# Side-chain recognition between a minibinder and a Cytophagales oxidoreductase

The target is an NAD(P)H-dependent oxidoreductase from Cytophagales, or possibly one domain of it.

Target sequence: MNSLIICCSLTKGSKTNLLSHALKNAYEQTGRAVNLLELSDYDLPLCDGRLCYQREDVQAVTKIVAEADCIVFCSPVYVYDLAATAKNFVELTGTGTAWWKKSVGFVCMAGTLASFMSVMPFANSLMFDYKCVIVPKFVYVTGQAFEGTELTSADVKQRLADLTVDVEKLGAVSQRLSDW

Starting minibinder: GDDDDDDEQNQRFLRRVESFIEEFEELIEELEEEDEDGDEDNSDIIEMLEAQLQFYRSPRDAARAAS

Computed backbone of the complex, before any changes:
């Protein structure tokens, strides 16, 4: 089972970026294969619904998504949703079959825990357009989980570890769903 | 658009959602049978699938009311 972490921050060293590395560490400590895709490493275009799909960089990241069994988004919460970079990434990569029946989890860097429903519009799109199977335990993290640049909250670390397990449990059965 | 276009779009949405509901229900039944045979413990997986199933059922019910 191969998992892909998509870090949606465009800022190296952001708390979202630190969370994506903490999640990668949780995968490794639970003995699970993982790749980390940082959107800040790419200069992806805004989706124009036409010529963007011909770009080699778009095709390359689409293949990375296609090859993963499980996806975990790491994103800040902006305007009670994931970052615009997350939505644009799915638009760029979602014209074929790459997203079909993925098991998907969410880790969100939020200003407050009042953001607890903020992933639902994004998850809804994945459920209806791609038949993705969603881990319903969303991991919301605030600045209180950090001391400087270090994630110190044992509770958050445990929830990250649990997420690595749950997303693979769903990934093991999502392939039993039919294709389109 | 006219009413025929909206009705056709509603019917395509309903068929897609009904297919998802049916497939999720069948998968849950398969997992429950595996648990009853004593081979597996799929209770966590079943719980997660049932949570997602509610997201499909609510839009289906709204679309049926609009039809």
């Amino acid at each position: 089972m191969n998992s892909l972490i998509i870090c949606c921050s465009l800022t190296k060293g952001s708390k979202t970026n630190l969370l994506s590395h903490a999640l990668k560490n949780a995968y490794e400590q639970t003995g699970r294969a993982v790749n980390l895709l940082e959107l800040s490493d790419y200069d992806l275009p805004l989706c124009d619904g036409r010529l963007c799909y011909q770009r080699e960089d778009v095709q390359a990241v689409t293949k990375i998504v296609a090859e993963a069994d499980c996806i975990v988004f790491c994103s800040p919460v902006y305007v009670y949703d994931l970052a615009a970079t997350a939505k644009n990434f799915v638009e760029l990569t979602g014209t074929g079959t790459a997203w079909w029946k993925k098991s998907v989890g969410f880790v969100c860097m939020a200003g407050t825990l009042a953001s607890f429903m903020s992933v639902m519009p994004f998850a809804n799109s994945l459920m209806f357009d791609y038949k993705c199977v969603i881990v319903p335990k969303f991991v919301y993290v605030t600045g209180q989980a950090f001391e400087g640049t270090e994630l110190t909250s044992a509770d958050v670390k445990q929830r990250l570890a649990d997420l690595t397990v749950d997303v693979e449990k769903l990934g093991a059965v999502s392939q039993r769903l039919s294709d389109w | 658009g006219d009413d025929d276009d909206d009705d056709e779009q509603n019917q395509r949405f309903l068929r897609r959602v009904e297919s998802f509901i049916e497939e999720f229900e069948e998968l849950i039944e398969e997992l429950e049978e595996e648990d009853e045979d004593g081979d597996e413990d799929n209770s966590d997986i079943i719980e997660m699938l049932e949570a997602q199933l509610q997201f499909y059922r609510s839009p289906r019910d709204a679309a049926r009311a609009a039809s």

The 67-residue binder lays two helices against the target. On the first, Val17, Phe20, Phe24 and Leu27 rest on a surface that includes the target's Phe128, Lys131, Val173 and Leu177, while glutamates pair with the target's Lys131 and Arg176. On the second, Ile45, Met48 and Leu49 meet the target helix bearing Lys169 and Leu170, Gln52 hydrogen-bonds to a target loop, and Phe55 and Tyr56 cover the target's Met127.

All structures and binding effects described here are computed, and none has been measured. Each candidate carries substitutions in the binder and is compared with the current lead, initially the starting design.

## Phe13 to Leu

Changing Phe13 to Leu is predicted to be neutral. On the first helix, the phenylalanine has no steady partner, whereas leucine reaches the target's Phe128. The binder's Tyr56 loses its contact with that same ring, so one contact may simply offset the other. The starting design remains the lead.

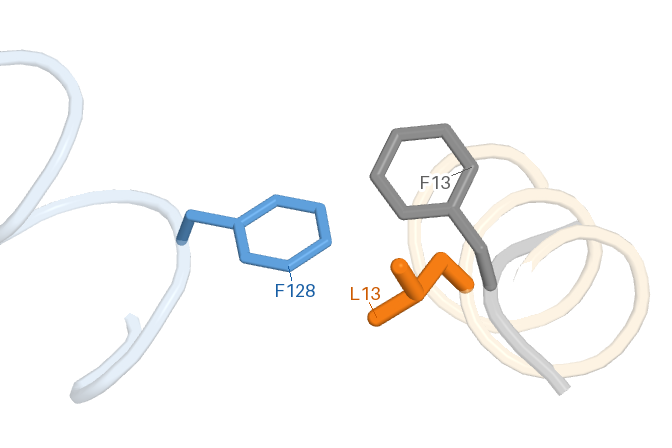
Phe13 to Leu beside the target's Phe128, with the old side chain gray, the new one orange and target residues blue. Only one of the repeated predictions is pictured each time, with dashes for its possible hydrogen bonds; the text follows the consensus of the predictions, so the two can differ.

## Phe24 to Val and Leu49 to Asn

Together, Phe24 to Val and Leu49 to Asn bring a large predicted loss, and the model finds no reliable placement for the binder. Phe24 had rested on the target's Leu177, and Leu49 on its Leu170. Shrinking one and making the other polar probably weakens hydrophobic packing on both helices, though their shares cannot be separated.

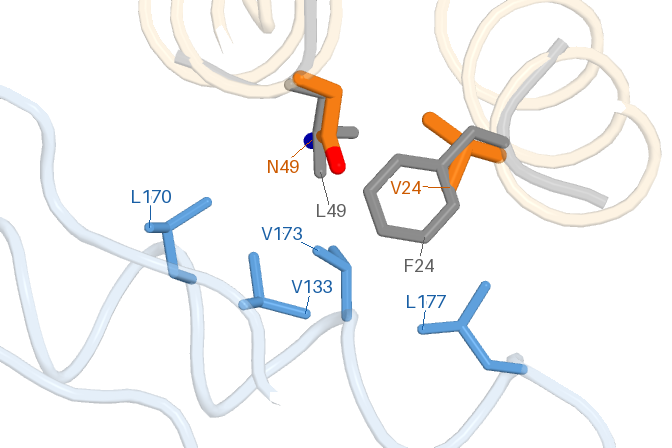
Phe24 to Val and Leu49 to Asn, overlaid on the lead's pose, near the target's Leu170 and Leu177.

## Phe55 to Ile

With Phe55 changed to Ile, the modelled interaction is about as strong as before. The second-helix ring touched the target's Met120 and Met127, and isoleucine keeps only Met120. An aromatic side chain seems dispensable here, but the lead is unchanged.

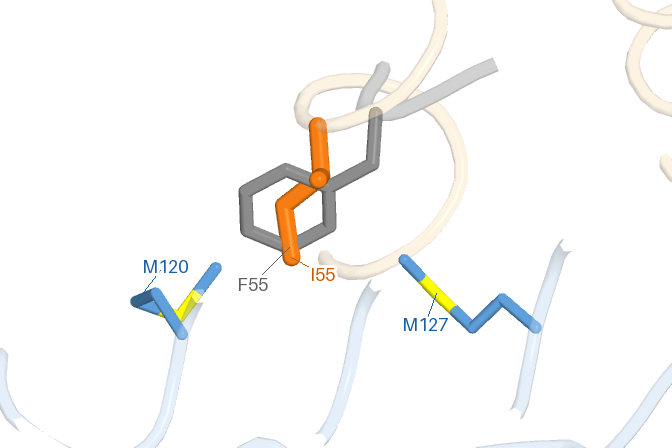
Phe55 to Ile beside the target's Met120 and Met127.

## Phe20 to Tyr

Replacing Phe20 with Tyr is predicted to be beneficial, and this candidate becomes the current lead. The first-helix ring still lies against the target's Phe128 and Lys131 but leaves Trp180. The binder's Met48 gains the target's Val135, while Glu23 and Gln52 each give up a contact. A hydroxyl may suit this partly polar setting, although the contacts do not clearly explain the gain.

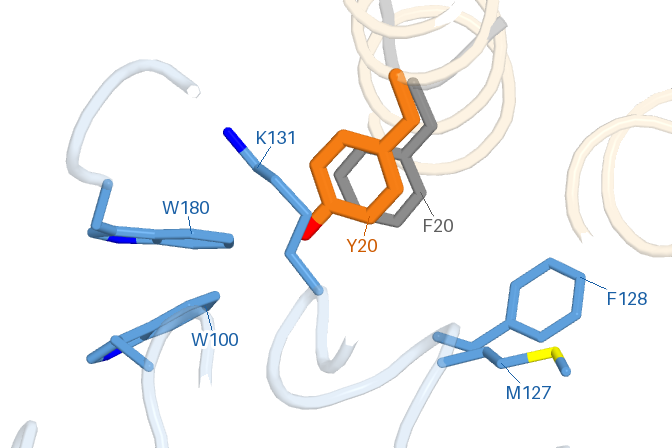
Phe20 to Tyr among the target's Phe128, Lys131 and Trp180.

## Phe13 to Tyr, Leu31 to Ile and Leu49 to Phe

Combining Phe13 to Tyr, Leu31 to Ile and Leu49 to Phe is predicted to be deleterious. Position 13 keeps the contact it has in this lead with the target's Phe128, and position 31 stays marginal. Phe49 spreads from the target's Leu170 to Val133 and Val173, but the binder's Met48 and Ala51 lose contacts with the target loop, and Arg16 loses its hydrogen bond. The larger ring may displace its neighbours.

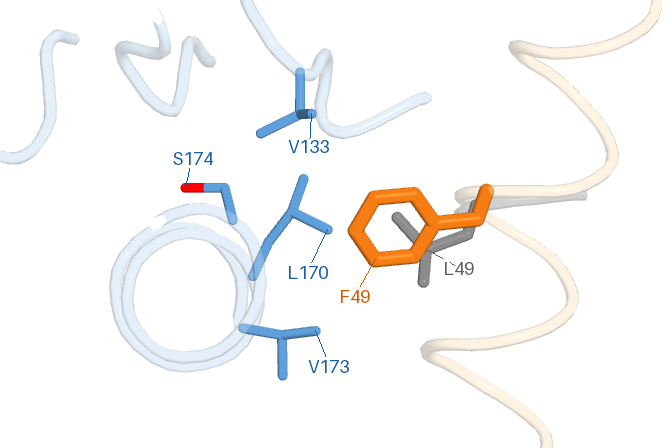
Leu49 to Phe near the target's Val133, Leu170 and Val173.

## Phe13 to Val, Met48 to Asn and Gln52 to Ile

A candidate with Phe13 to Val, Met48 to Asn and Gln52 to Ile is expected to be a far weaker binder, and it has no dependable pose. Phe13 had touched the target's Phe128, Met48 had nestled among its Val135, Pro136, Asp166 and Leu170, and Gln52 had bonded to the backbone of its Cys132 and Ile134. Asparagine is a poor hydrophobic filler and isoleucine's side chain cannot hydrogen-bond, so either could be responsible.

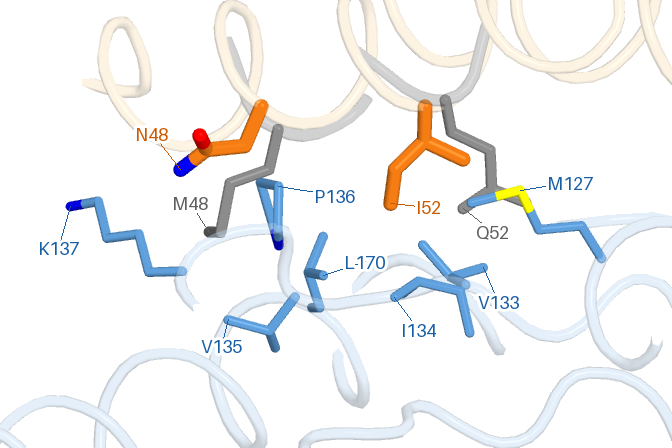
Met48 to Asn and Gln52 to Ile, overlaid on the lead's pose, near the target's Ile134, Pro136 and Leu170.

## Asp2 to Leu, Arg16 to Lys and Ile45 to Ala

Asp2 to Leu, Arg16 to Lys and Ile45 to Ala are jointly predicted to be neutral and are not carried forward. Position 2 has no steady contact either way, and Lys16 preserves the hydrogen bond to the backbone of the target's Phe128. Ala45 keeps the target's Val173 but loses Lys169, while the binder's Leu31 settles against Val173, perhaps compensating.

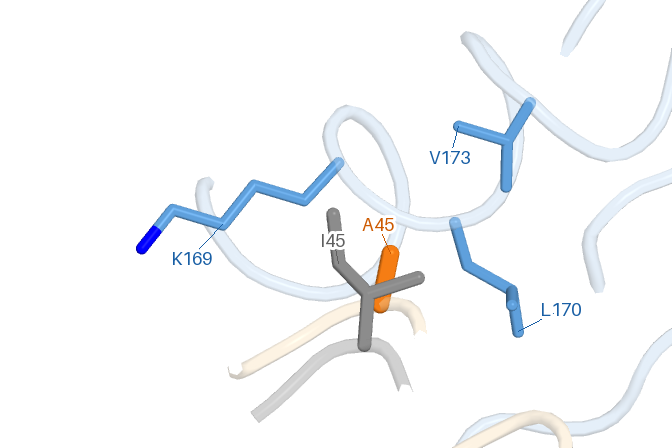
Ile45 to Ala beside the target's Lys169, Leu170 and Val173.

## Ile45 to Tyr

Changing Ile45 to Tyr weakens the modelled interaction. The ring keeps the target's Lys169 and trades Val173 for Leu170. The binder's Leu49 loses Leu170, and its Asp44 loses the salt bridge to Lys169. Since alanine was tolerated here, excess bulk looks more troublesome than too little.

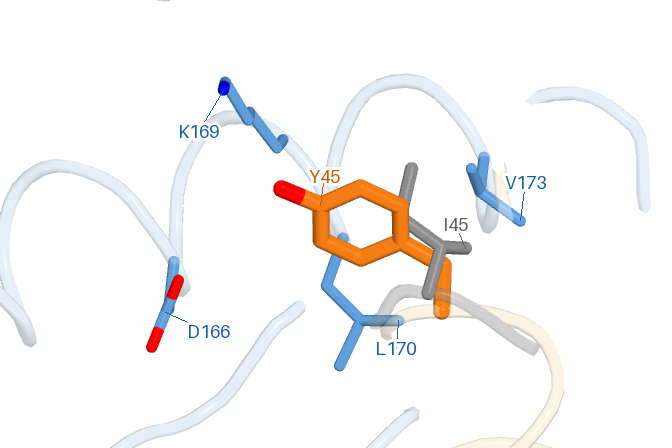
Ile45 to Tyr near the target's Lys169, Leu170 and Val173.

## Glu23 to Leu

The Glu23 to Leu candidate is predicted to bind worse. Glutamate formed a salt bridge with the target's Lys131 and a hydrogen bond to the backbone of Ser178. Leucine touches both residues but can make neither bond, suggesting that this first-helix position needs polar pairing as well as fit.

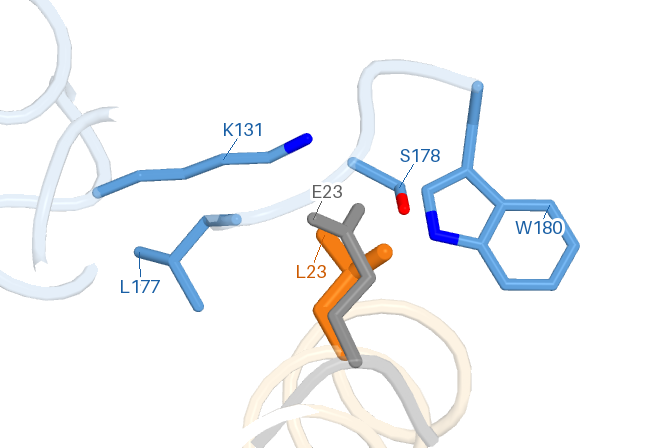
Glu23 to Leu beside the target's Lys131 and Ser178.

## Phe13 to Tyr, Ala51 to Met and Tyr56 to Trp

Phe13 to Tyr, Ala51 to Met and Tyr56 to Trp add up to a predicted loss. Tyr13 drifts from the target's Phe128, and Met51 reaches only Pro136, as alanine did. Trp56 still touches the target's Met127 but loses Phe128 and the hydrogen bond that tyrosine made to the Met127 backbone. That missing bond is one plausible cause.

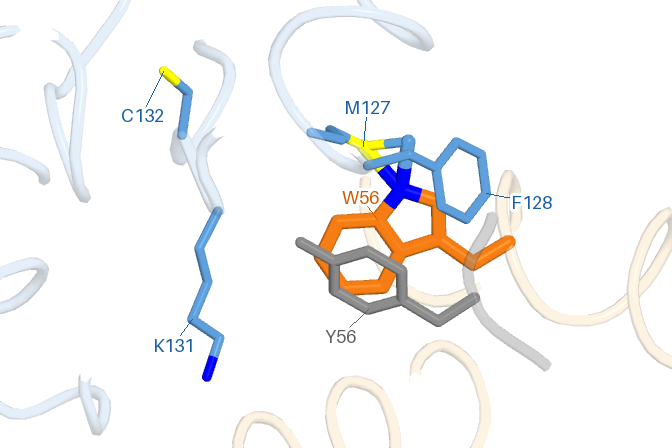
Tyr56 to Trp near the target's Met127 and Phe128.

## Arg16 to Lys

On its own, Arg16 to Lys leaves predicted binding essentially unchanged, and the lead stands. Both long, basic side chains donate a hydrogen bond to the backbone of the target's Phe128, so arginine's guanidinium group appears to offer nothing special.

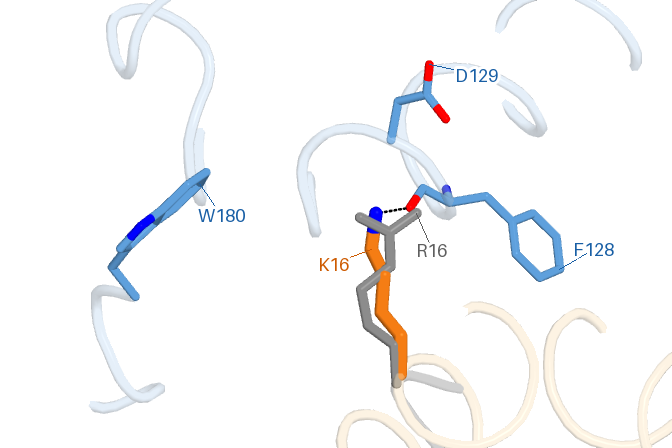
Arg16 to Lys near the target's Phe128 and Asp129.

## Glu23 to Asp, Phe24 to Trp and Phe55 to Val

Glu23 to Asp, Phe24 to Trp and Phe55 to Val together yield a predicted gain, and all three enter the lead. Asp23 keeps the salt bridge to the target's Lys131 without the Ser178 hydrogen bond. Trp24 shifts from the target's Leu177 to Lys131 and Val133, while Val55 keeps Met127 and exchanges Met120 for Phe128. The broad indole may cover the target loop better, but no substitution can be credited alone.

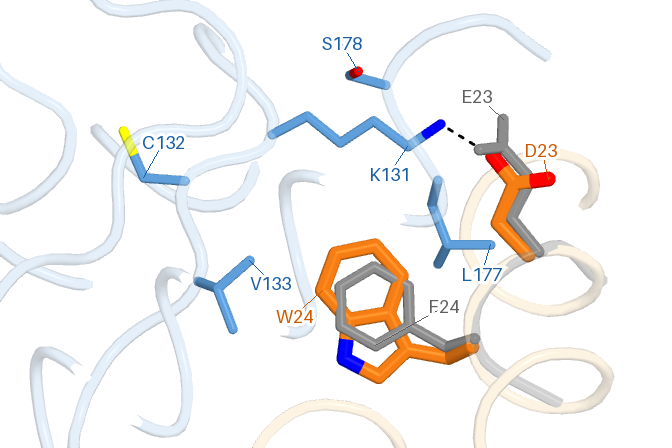
Glu23 to Asp and Phe24 to Trp near the target's Lys131, Val133 and Leu177.

## Asp6 to Gln and Pro59 to Ala

With Asp6 changed to Gln and Pro59 to Ala, the design is predicted to bind better and becomes the current lead. Position 6 makes no steady contact, and position 59 touches the target's Phe128 before and after. The contacts therefore offer no explanation, although both substitutions could favor helical structure.

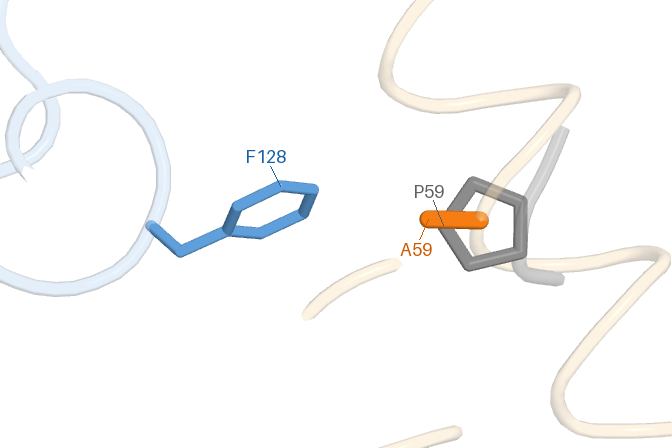
Pro59 to Ala beside the target's Phe128.

## Leu31 to Val and Gln52 to Tyr

Pairing Leu31 to Val with Gln52 to Tyr is predicted to be strongly deleterious, leaving no credible bound arrangement. Leu31 only grazed the target's Val173 and Arg176, whereas Gln52 bonded to the backbone of its Cys132 and Ile134. The likelier cause is a bulky ring that cannot reproduce the amide's geometry.

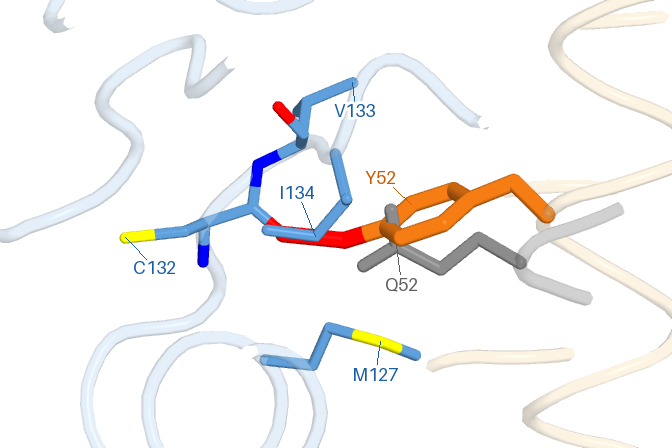
Gln52 to Tyr near the target's Met127, Cys132 and Ile134.

## Gln52 to Asp

Gln52 to Asp alone is expected to give a weaker binder. Aspartate retains the bond to the backbone of the target's Ile134 but loses the one to Cys132, and the binder's Tyr20 and Val55 slip off the target's Phe128. Glutamine both donates and accepts hydrogen bonds, whereas the shorter carboxylate only accepts, which may explain the difference.

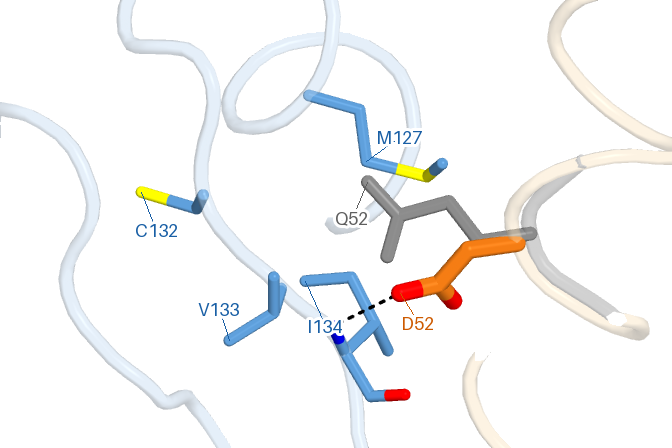
Gln52 to Asp beside the target's Cys132 and Ile134.

## Trp24 to Leu and Tyr56 to Glu

The modelled interaction becomes much weaker with Trp24 to Leu and Tyr56 to Glu. In this lead, tryptophan spans the target's Lys131, Val133 and Leu177, while leucine merely brushes Leu177. Glu56 still touches the target's Met127 and Phe128 but loses the backbone hydrogen bond. Reduced packing and a charge on a greasy surface may both contribute.

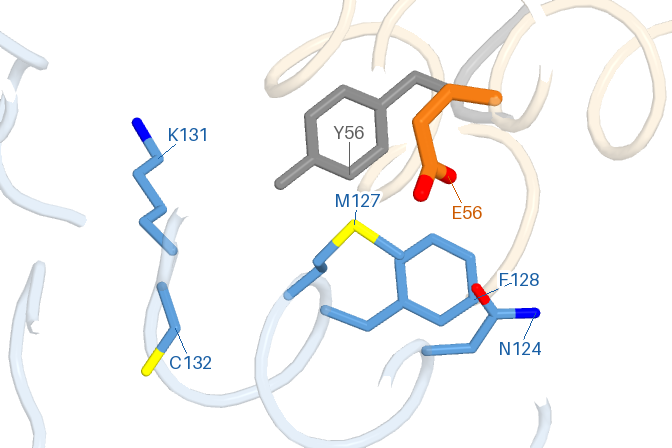
Tyr56 to Glu near the target's Met127 and Phe128.

## Asp23 to Glu, Trp24 to Phe and Val55 to Phe

The reversions Asp23 to Glu, Trp24 to Phe and Val55 to Phe are predicted to be deleterious. Glu23 regains the bond to the target's Ser178, and Phe55 adds its Met120 and Asn124, but Phe24 retains only Leu177. The added contacts apparently do not make up for the lost coverage of the target's Lys131 and Val133.

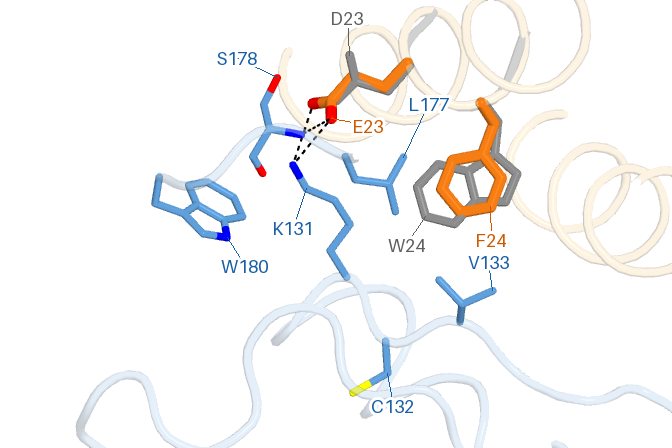
Asp23 to Glu and Trp24 to Phe near the target's Lys131, Val133 and Ser178.

## Trp24 to Phe and Tyr56 to Met

Trp24 to Phe with Tyr56 to Met produces a predicted loss. Phe24 again reaches only the target's Leu177. Met56 keeps the target's Phe128 but neither touches nor bonds to Met127. Either change could account for the result, and the lead stays as it is.

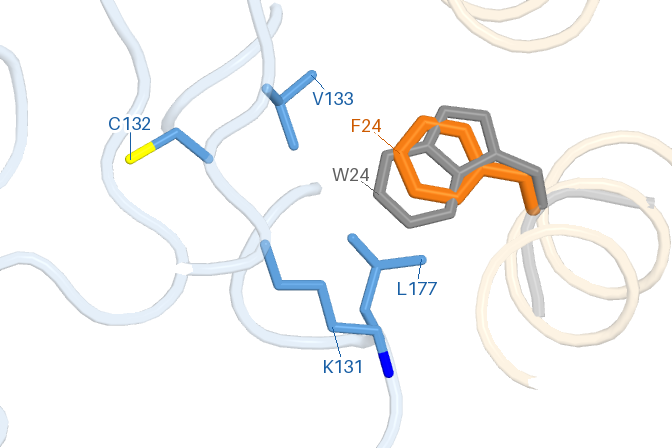
Trp24 to Phe near the target's Lys131, Val133 and Leu177.

## The resulting design

The best design carries Asp6 to Gln, Phe20 to Tyr, Glu23 to Asp, Phe24 to Trp, Phe55 to Val and Pro59 to Ala. It is predicted to bind far better than the start, with a confidently modelled interface in which Tyr20 hydrogen-bonds to the backbone of the target's Phe128.

Final minibinder: GDDDDQDEQNQRFLRRVESYIEDWEELIEELEEEDEDGDEDNSDIIEMLEAQLQVYRSARDAARAAS

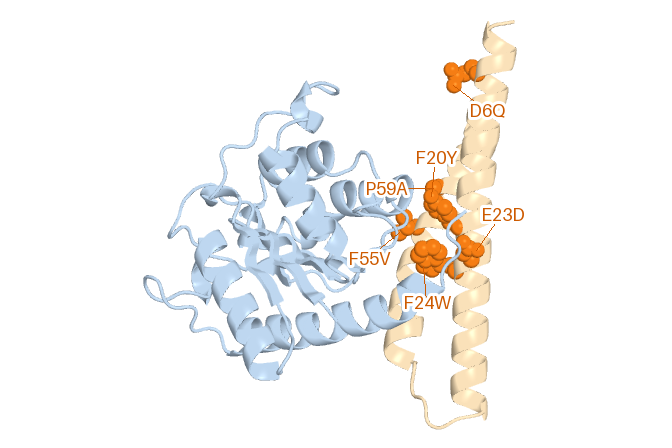
The final complex, with the target pale blue, the binder pale orange and side chains that differ from the start as orange spheres.

## What the target asks of a binder

On the binder's first helix, the predictions favor tyrosine at 20, an acid at 23 facing the target's Lys131, and tryptophan at 24 across its Lys131, Val133 and Leu177. On the second, they favor glutamine at 52 and tyrosine at 56, both bonding to target backbone, with hydrophobic Met48 and Leu49 against the target's Leu170. Position 55 accepts smaller hydrophobic residues. The salt bridges to the target's Arg176 and Lys169 persist in the best design, though their binder partners were never varied.

The predictions disfavor a bulky ring at 45, an uncharged hydrophobe at 23 and every replacement tried for Gln52. Less certainly, because those substitutions came in groups, they also argue against shrinking position 24, replacing Tyr56, enlarging 49, or placing polar residues at 48 and 49.